Scientist: The target is MsrB from Pseudomonadota, a peptide methionine sulfoxide reductase, which repairs oxidized methionine. The site spans several strands and their neighboring loops, and the binder is a nanobody.

The target sequence is: MEKKSQRSESEWQESLTPEQFAVCRQCGTEPPFSGKYYYHNAVGWYHCVCCDNPLFSSDHKYESGSGWPSFWEVASNDSVSSLRDNSHGMIRTEVRCNHCDAHLGHVFEDGPPPTGLRYCINSIAMKFVPSD

The starting design is: QVQLVESGGALVQPGGSLRLSCAASGFTFDVTVMRWYRQAPGKEREWVAGIYLPRGGTSYEDSVKGRFTISRDDARNTVYLQMNSLKPEDTAVYYCAAPEMIPGDMGAILEYWGQGTQVTVSS

Co-folded model of the target and the binder:
């Protein structure tokens, strides 16, 4: 396991834009269909905007119709962690960066094969790193 | 009102075949996947098969691969589970389930279940 980041909240606030901070550190959600990566289809990797941890591959990205970037798999077993969100009548599991605990979004079980998963992720929480 | 209605469960001999149906109605929002689960006496409910409706992609639990086939009616309101080469281990109540994706809230889902249909494979 890589060590978690030990950066303070005020250090994050200084290094992130207000919108990045609100989503990643204060568990906000960007409006649907507003994120720059929703329609993005270039080949590469999506890294945590806070700590540069690789989170998702373009190979796993798909159009879900949800309004947020969607992936059916993570980049590696070490990319994210999950926490149960106990909303009555709803199935939600929060997804965080495994390195710095940035809030990324949620994972659902209505995704495509082979995993059946839909990682529904805020564009603001990611930065794209092209292949090559 | 959302309804999932399973049918087709029966008593069969080992090696036999059955086709289960799941009729779906009453959904307000988009449903992108439908799944079959089963629950044997004294065991936890387990996933069996799923179909991803937008592109028709299917997936199966390892123990049923090659024996079971999930498919759908072209009208997209009914899903089938064709079960071939049935074994006593396949004895269970079979349930269909469908998540309904709700706009907003990161596309949160509400999970709906049918009442179940009994499949018994006698040894």
């Amino acid at each position: 396991m890589e060590k978690k980041s030990q950066r303070s909240e005020s250090e994050w606030q200084e290094s992130l834009t207000p919108e990045q901070f609100a989503v990643c550190r204060q568990c906000g959600t960007e409006p649907p269909f507003s994120g720059k990566y929703y329609y993005h289809n270039a080949v590469g990797w999506y890294h945590c905007v806070c700590c540069d941890n690789p989170l998702f591959s373009s190979d796993h990205k798909y159009e879900s119709g949800s309004g947020w970037p969607s992936f059916w798999e993570v980049a590696s077993n070490d990319s994210v962690s999950s926490l149960r969100d106990n909303s009555h009548g709803m199935i939600r599991t929060e997804v965080r960066c495994n390195h710095c605990d940035a809030h990324l979004g949620h994972v659902f079980e209505d995704g495509p094969p082979p995993t059946g998963l839909r990682y529904c992720i805020n564009s603001i929480a990611m930065k794209f790193v092209p292949s090559d | 009102q959302v309804q999932l209605v399973e049918s087709g469960g029966a008593l069969v001999q080992p090696g036999g075949s059955l086709r289960l149906s799941c009729a779906a109605s009453g959904f307000t929002f988009d449903v992108t996947v439908m799944r079959w689960y089963r629950q044997a006496p004294g065991k936890e409910r387990e996933w069996v098969a799923g179909i991803y409706l937008p592109r028709g992609g299917t997936s199966y639990e390892d123990s049923v691969k090659g024996r079971f086939t999930i498919s759908r009616d072209d009208a997209r309101n009914t899903v089938y589970l064709q079960m071939n080469s049935l074994k006593p281990e396949d004895t269970a109540v079979y349930y269909c389930a469908a998540p309904e994706m709700i706009p907003g809230d990161m596309g949160a889902i509400l999970e709906y279940w049918g009442q179940g249909t009994q499949v018994t494979v006698s040894s």

How should I read the comparisons?

Colleague: Every structure and binding effect here is inferred by computation, and none is measured. Each mutant is built on the best design so far, the working design, and compared with it. Numbering runs sequentially along each chain, with no antibody scheme.

Scientist: Take R35G, in CDR1. The binder's Arg35 rests against target Glu109 and hydrogen-bonds to its backbone. What happens?

Colleague: The mutant scores far below the starting design, and its placement on the target is uncertain. Glycine has no side chain to reach that backbone, which probably explains the loss.

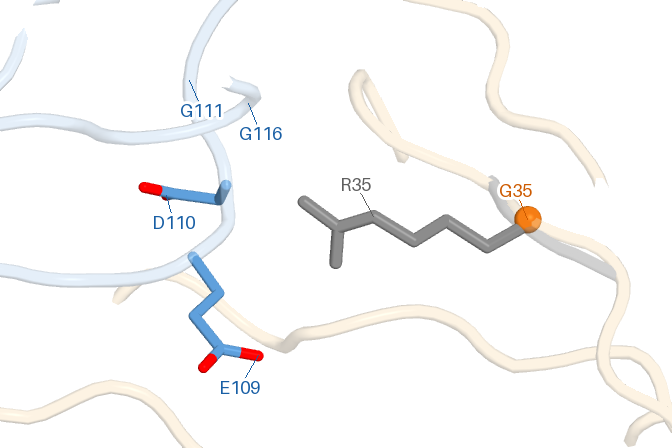
R35G near target Glu109 and Asp110, with the old side chain gray, the new residue orange and the target's residues blue. These views use one predicted model apiece and draw its polar contacts as dashes; the discussion ignores those that don't recur across predictions.

Scientist: What about R35H+G107Q? Besides Arg35, this changes Gly107 in CDR3, whose backbone hydrogen-bonds to target Arg118.

Colleague: The pair is predicted to weaken binding. No reliable pose emerges. Histidine may be too short, or glutamine may crowd the loop, but their effects can't be separated.

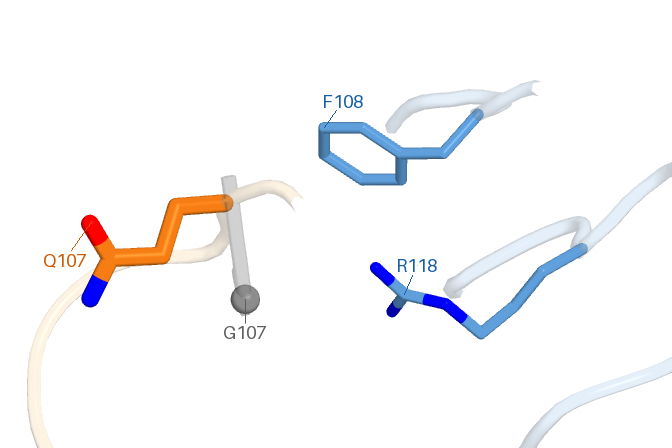
G107Q beside target Phe108 and Arg118.

Scientist: And R35W+E111D? Arg35 again leaves its place by target Glu109, while the binder's Glu111 has no consistent target partner.

Colleague: It scores below the start, without a dependable binding geometry. Neither edit is isolated, though the mutants at binder position 35 suggest that rings don't replace arginine's reach and hydrogen bonding.

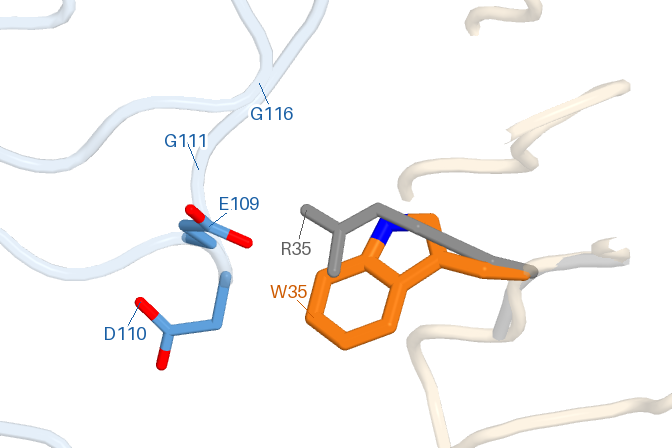
R35W near target Glu109, Asp110 and Gly111.

Scientist: In CDR2, Tyr52 lies against target Gly111, Pro112 and Pro113. How does Y52N fare?

Colleague: It is predicted to be harmful. The new contacts are unclear, but aromatic rings stack well on prolines, and asparagine probably offers too little surface.

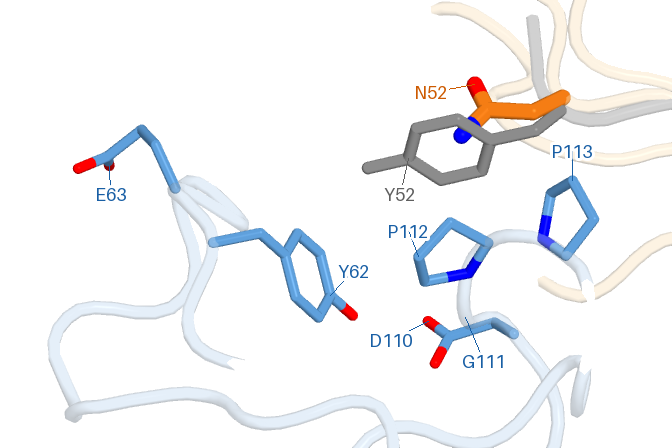
Y52N beside target Tyr62, Gly111, Pro112 and Pro113.

Scientist: Ile109 in CDR3 touches target Ile91 and Phe108. What does I109L do?

Colleague: This mutant scores above the start and becomes the working design. Leu109 keeps target Phe108 and trades Ile91 for Asp110. Leucine branches farther from the backbone, which may fit this surface better while remaining hydrophobic.

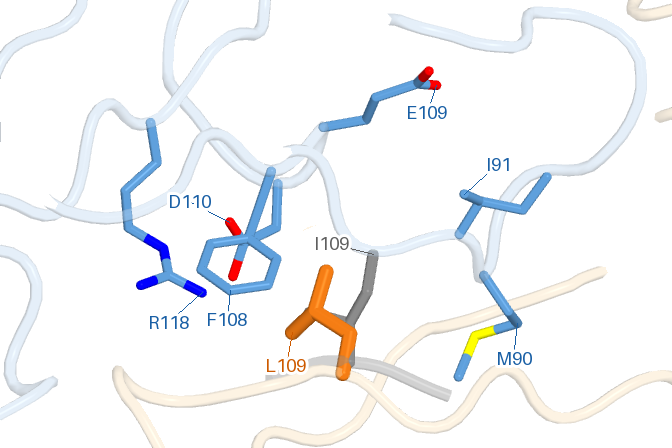
I109L among target Ile91, Phe108 and Asp110.

Scientist: Consider G57I+D105I. The binder's Gly57 grazes target Pro113, and its Asp105 holds target Arg92 through a salt bridge and a backbone hydrogen bond.

Colleague: Together they are predicted to weaken binding greatly, and the complex is poorly defined. Isoleucine can't form that salt bridge, a plausible cause, although added bulk at binder position 57 could contribute.

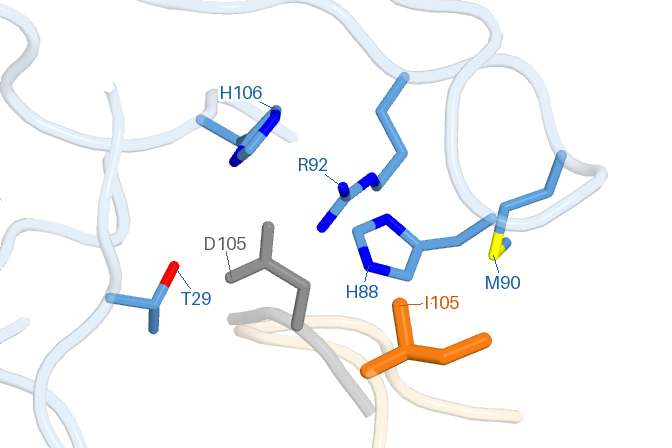
D105I near target Thr29, His88 and Arg92.

Scientist: The binder's Leu110 only brushes target Met90. What follows from L110K?

Colleague: It scores far below the working design, with no trustworthy pose. So light a contact doesn't explain the drop. Perhaps leucine supports the shape of CDR3 itself.

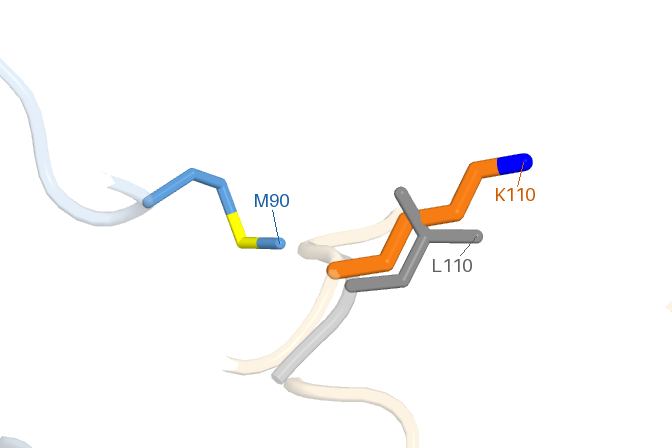
L110K beside target Met90.

Scientist: E111K reverses the charge of the binder's Glu111, which has no lasting contact with the target. Does that register?

Colleague: The edit is predicted to be harmful. Lys111 finds no steady partner either, but the nanobody shifts: its Val33 loses target Asp110, and its Tyr52 loses target Gly111 and Pro113. The effect seems indirect.

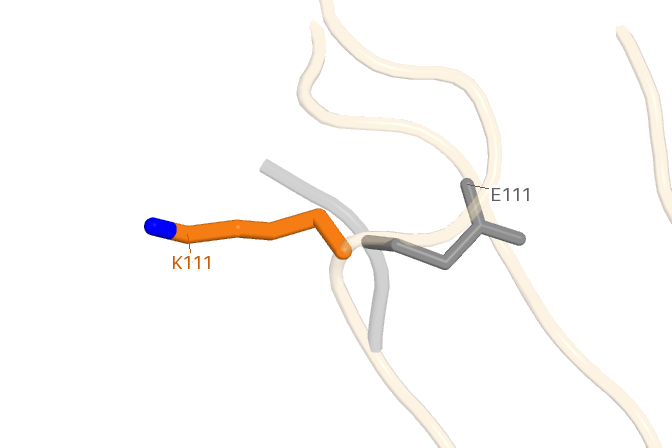
E111K, with no target residue close enough to be drawn.

Scientist: Suppose that edit is paired with a change to the leucine by target Met90, as L110V+E111K?

Colleague: That also scores below the working design, and its position on the target is unsettled. E111K is unfavorable alone, so valine's part remains unclear.

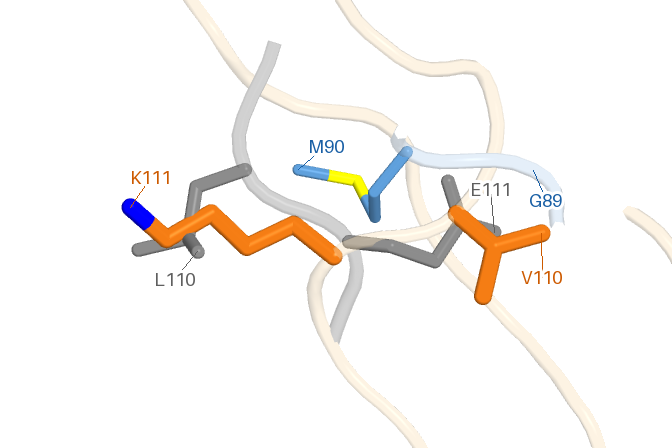
L110V+E111K near target Gly89 and Met90.

Scientist: How about R55L+L109I? The binder's Arg55 skims target Pro112, while its Leu109 sits against target Phe108 and Asp110.

Colleague: The combination is predicted to be very harmful and gives no clear pose. It undoes the favorable I109L, and the size of the drop hints that losing Arg55 costs something too.

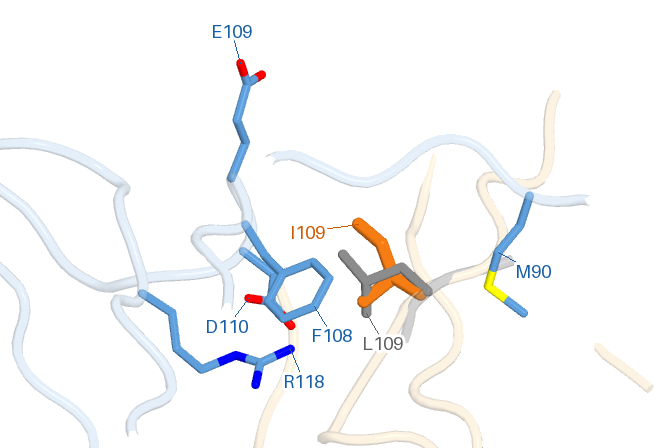
L109I beside target Phe108, Glu109 and Asp110.

Scientist: E111Y puts a ring in place of the binder's partnerless Glu111. What is the result?

Colleague: It scores far below the working design and can't be placed reliably. Target contacts don't account for this, though glutamate may help organize CDR3 in a way tyrosine and lysine don't.

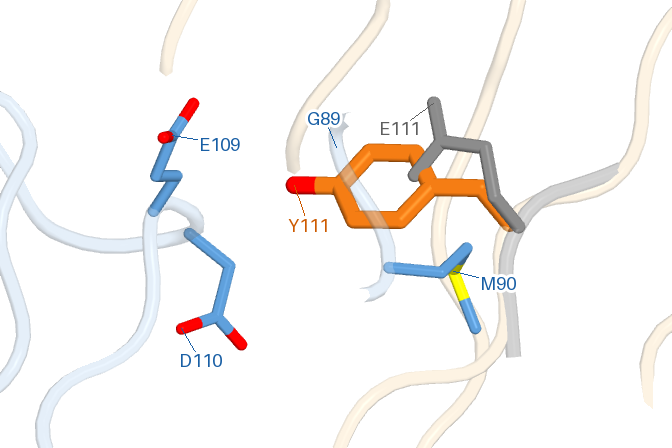
E111Y with target Met90, Glu109 and Asp110.

Scientist: Back to the binder's Tyr52, on the target's Gly111 to Pro113 stretch. What does Y52K give?

Colleague: Lysine is predicted to weaken binding sharply. Its contacts are uncertain, but a flexible, charged chain is probably a poor substitute for a flat ring against prolines.

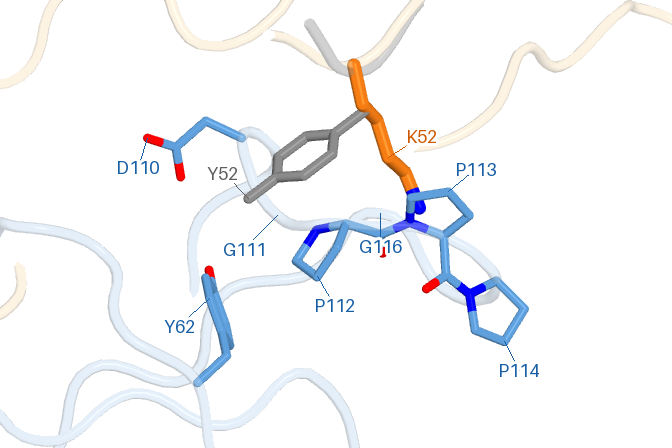
Y52K near target Gly111, Pro112 and Pro113.

Scientist: And Y52F+G57E, changing that same tyrosine and the binder glycine at the edge of target Pro113?

Colleague: The pair is predicted to be helpful, and both edits join I109L in the working design. Phe52 keeps the tyrosine's contacts and adds target Tyr62, while Glu57 settles against target Pro113. Elsewhere, binder Met106 loses target Ile121, and binder Gly107 loses its hydrogen bond to target Arg118. Fuller coverage around the prolines may outweigh those losses, but neither edit can take the credit alone.

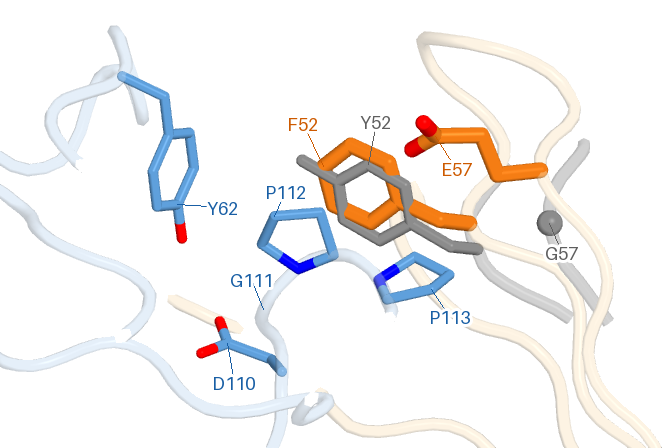
Y52F+G57E beside target Tyr62, Pro112 and Pro113.

Scientist: F52S+L109Y changes the binder's ring on target Tyr62 and the proline loop, along with its leucine on target Phe108 and Asp110. How does it compare?

Colleague: It scores far below the working design, with no convincing arrangement of the two proteins. Serine may leave the prolines uncovered, tyrosine may be too large for leucine's space, or both.

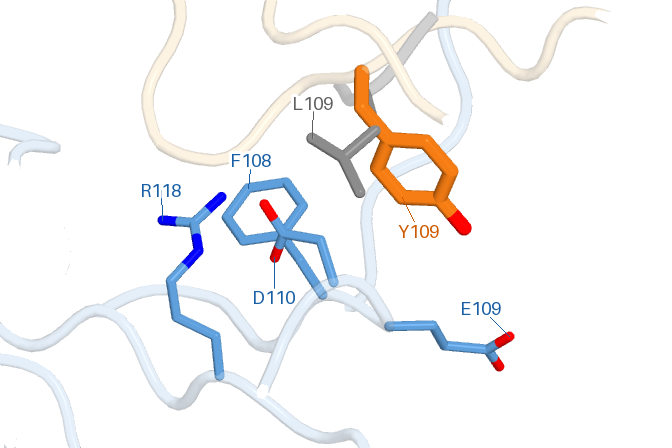
L109Y near target Phe108, Asp110 and Arg118.

Scientist: What of F52R+A108P? The same ring is replaced, as is the binder's Ala108, which just reaches target Met90.

Colleague: These edits are predicted to be strongly harmful, and the pose is unresolved. That fits a preference for an aromatic residue at binder position 52, although proline could also distort CDR3.

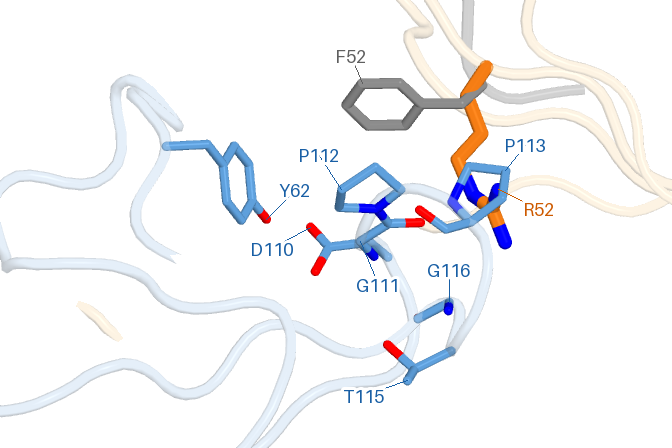
F52R beside target Tyr62, Pro112 and Pro113.

Scientist: In the working design, Met101 of CDR3 leans on target Ser66. What happens with M101P?

Colleague: The mutant scores far below that design. There is no firm pose to inspect, but proline shortens the side chain's reach and restricts the backbone, either of which might disturb the fit.

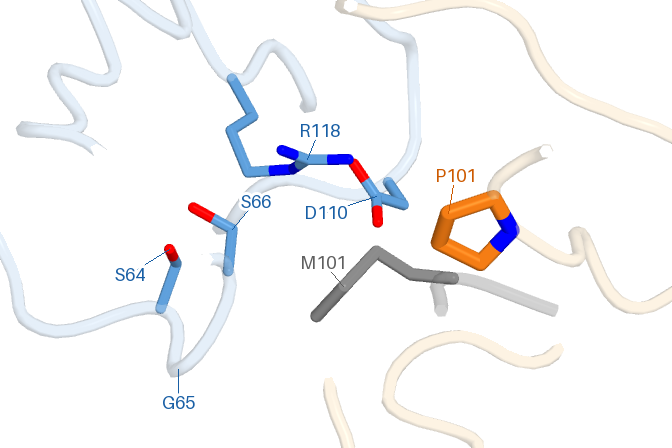
M101P near target Ser64, Ser66, Asp110 and Arg118.

Scientist: And M101R, replacing that same methionine on target Ser66?

Colleague: It is predicted to strengthen binding greatly and is carried forward. Arg101 forms a salt bridge with target Asp110 and hydrogen-bonds to the backbone of target Ser64. These polar links probably outweigh the like charge of target Arg118, against which it also lies.

Elsewhere, binder Thr32 gains a hydrogen bond to the backbone of target Asp110. Binder Asp105 gains one to target Thr29 and, through its backbone, to target Arg92. A backbone hydrogen bond between binder Gly104 and target Ser66 disappears.

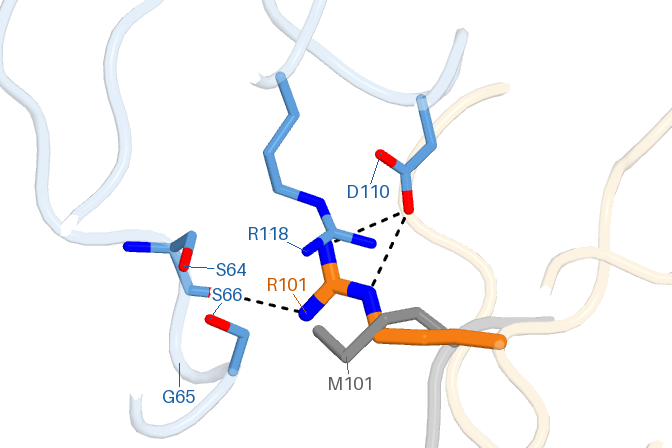
M101R near target Ser64, Ser66, Asp110 and Arg118.

Scientist: Which design ranks highest overall?

Colleague: The one carrying Y52F+G57E+M101R+I109L. It scores far above the start, and its interface is predicted with confidence.

Its sequence is: QVQLVESGGALVQPGGSLRLSCAASGFTFDVTVMRWYRQAPGKEREWVAGIFLPRGETSYEDSVKGRFTISRDDARNTVYLQMNSLKPEDTAVYYCAAPERIPGDMGALLEYWGQGTQVTVSS

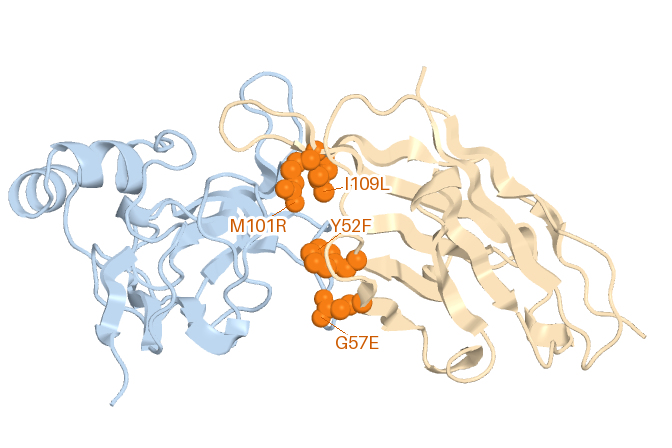
The whole final complex, with the target pale blue, the binder pale orange and the side chains that differ from the start as orange spheres.

Scientist: So what does this target want from a binder?

Colleague: The predictions favor a hold along the target's stretch from Phe108 to Pro113. Its acidic part suits long, positive hydrogen-bond donors: binder Arg35 reaches the backbone of target Glu109, and binder Arg101 pairs with target Asp110. The binder's Thr32, Val33 and Leu109 also gather around that aspartate, with leucine preferred to isoleucine against target Phe108. The prolines suit an aromatic ring at binder position 52, best modelled here as phenylalanine accompanied by Glu57.

Across the site, binder Asp105 supplies a negative charge for target Arg92, which the binder's small Gly107 and Ala108 also contact. Binder Met106 nestles among target residues including Trp68, Cys120 and Ile121, though no mutant tests it.

The predictions disfavor replacing the binder's Arg35, putting small or charged side chains at its position 52, or placing proline at 101. They also favor keeping its Leu110 and Glu111, which appear to matter despite making little or no contact with the target.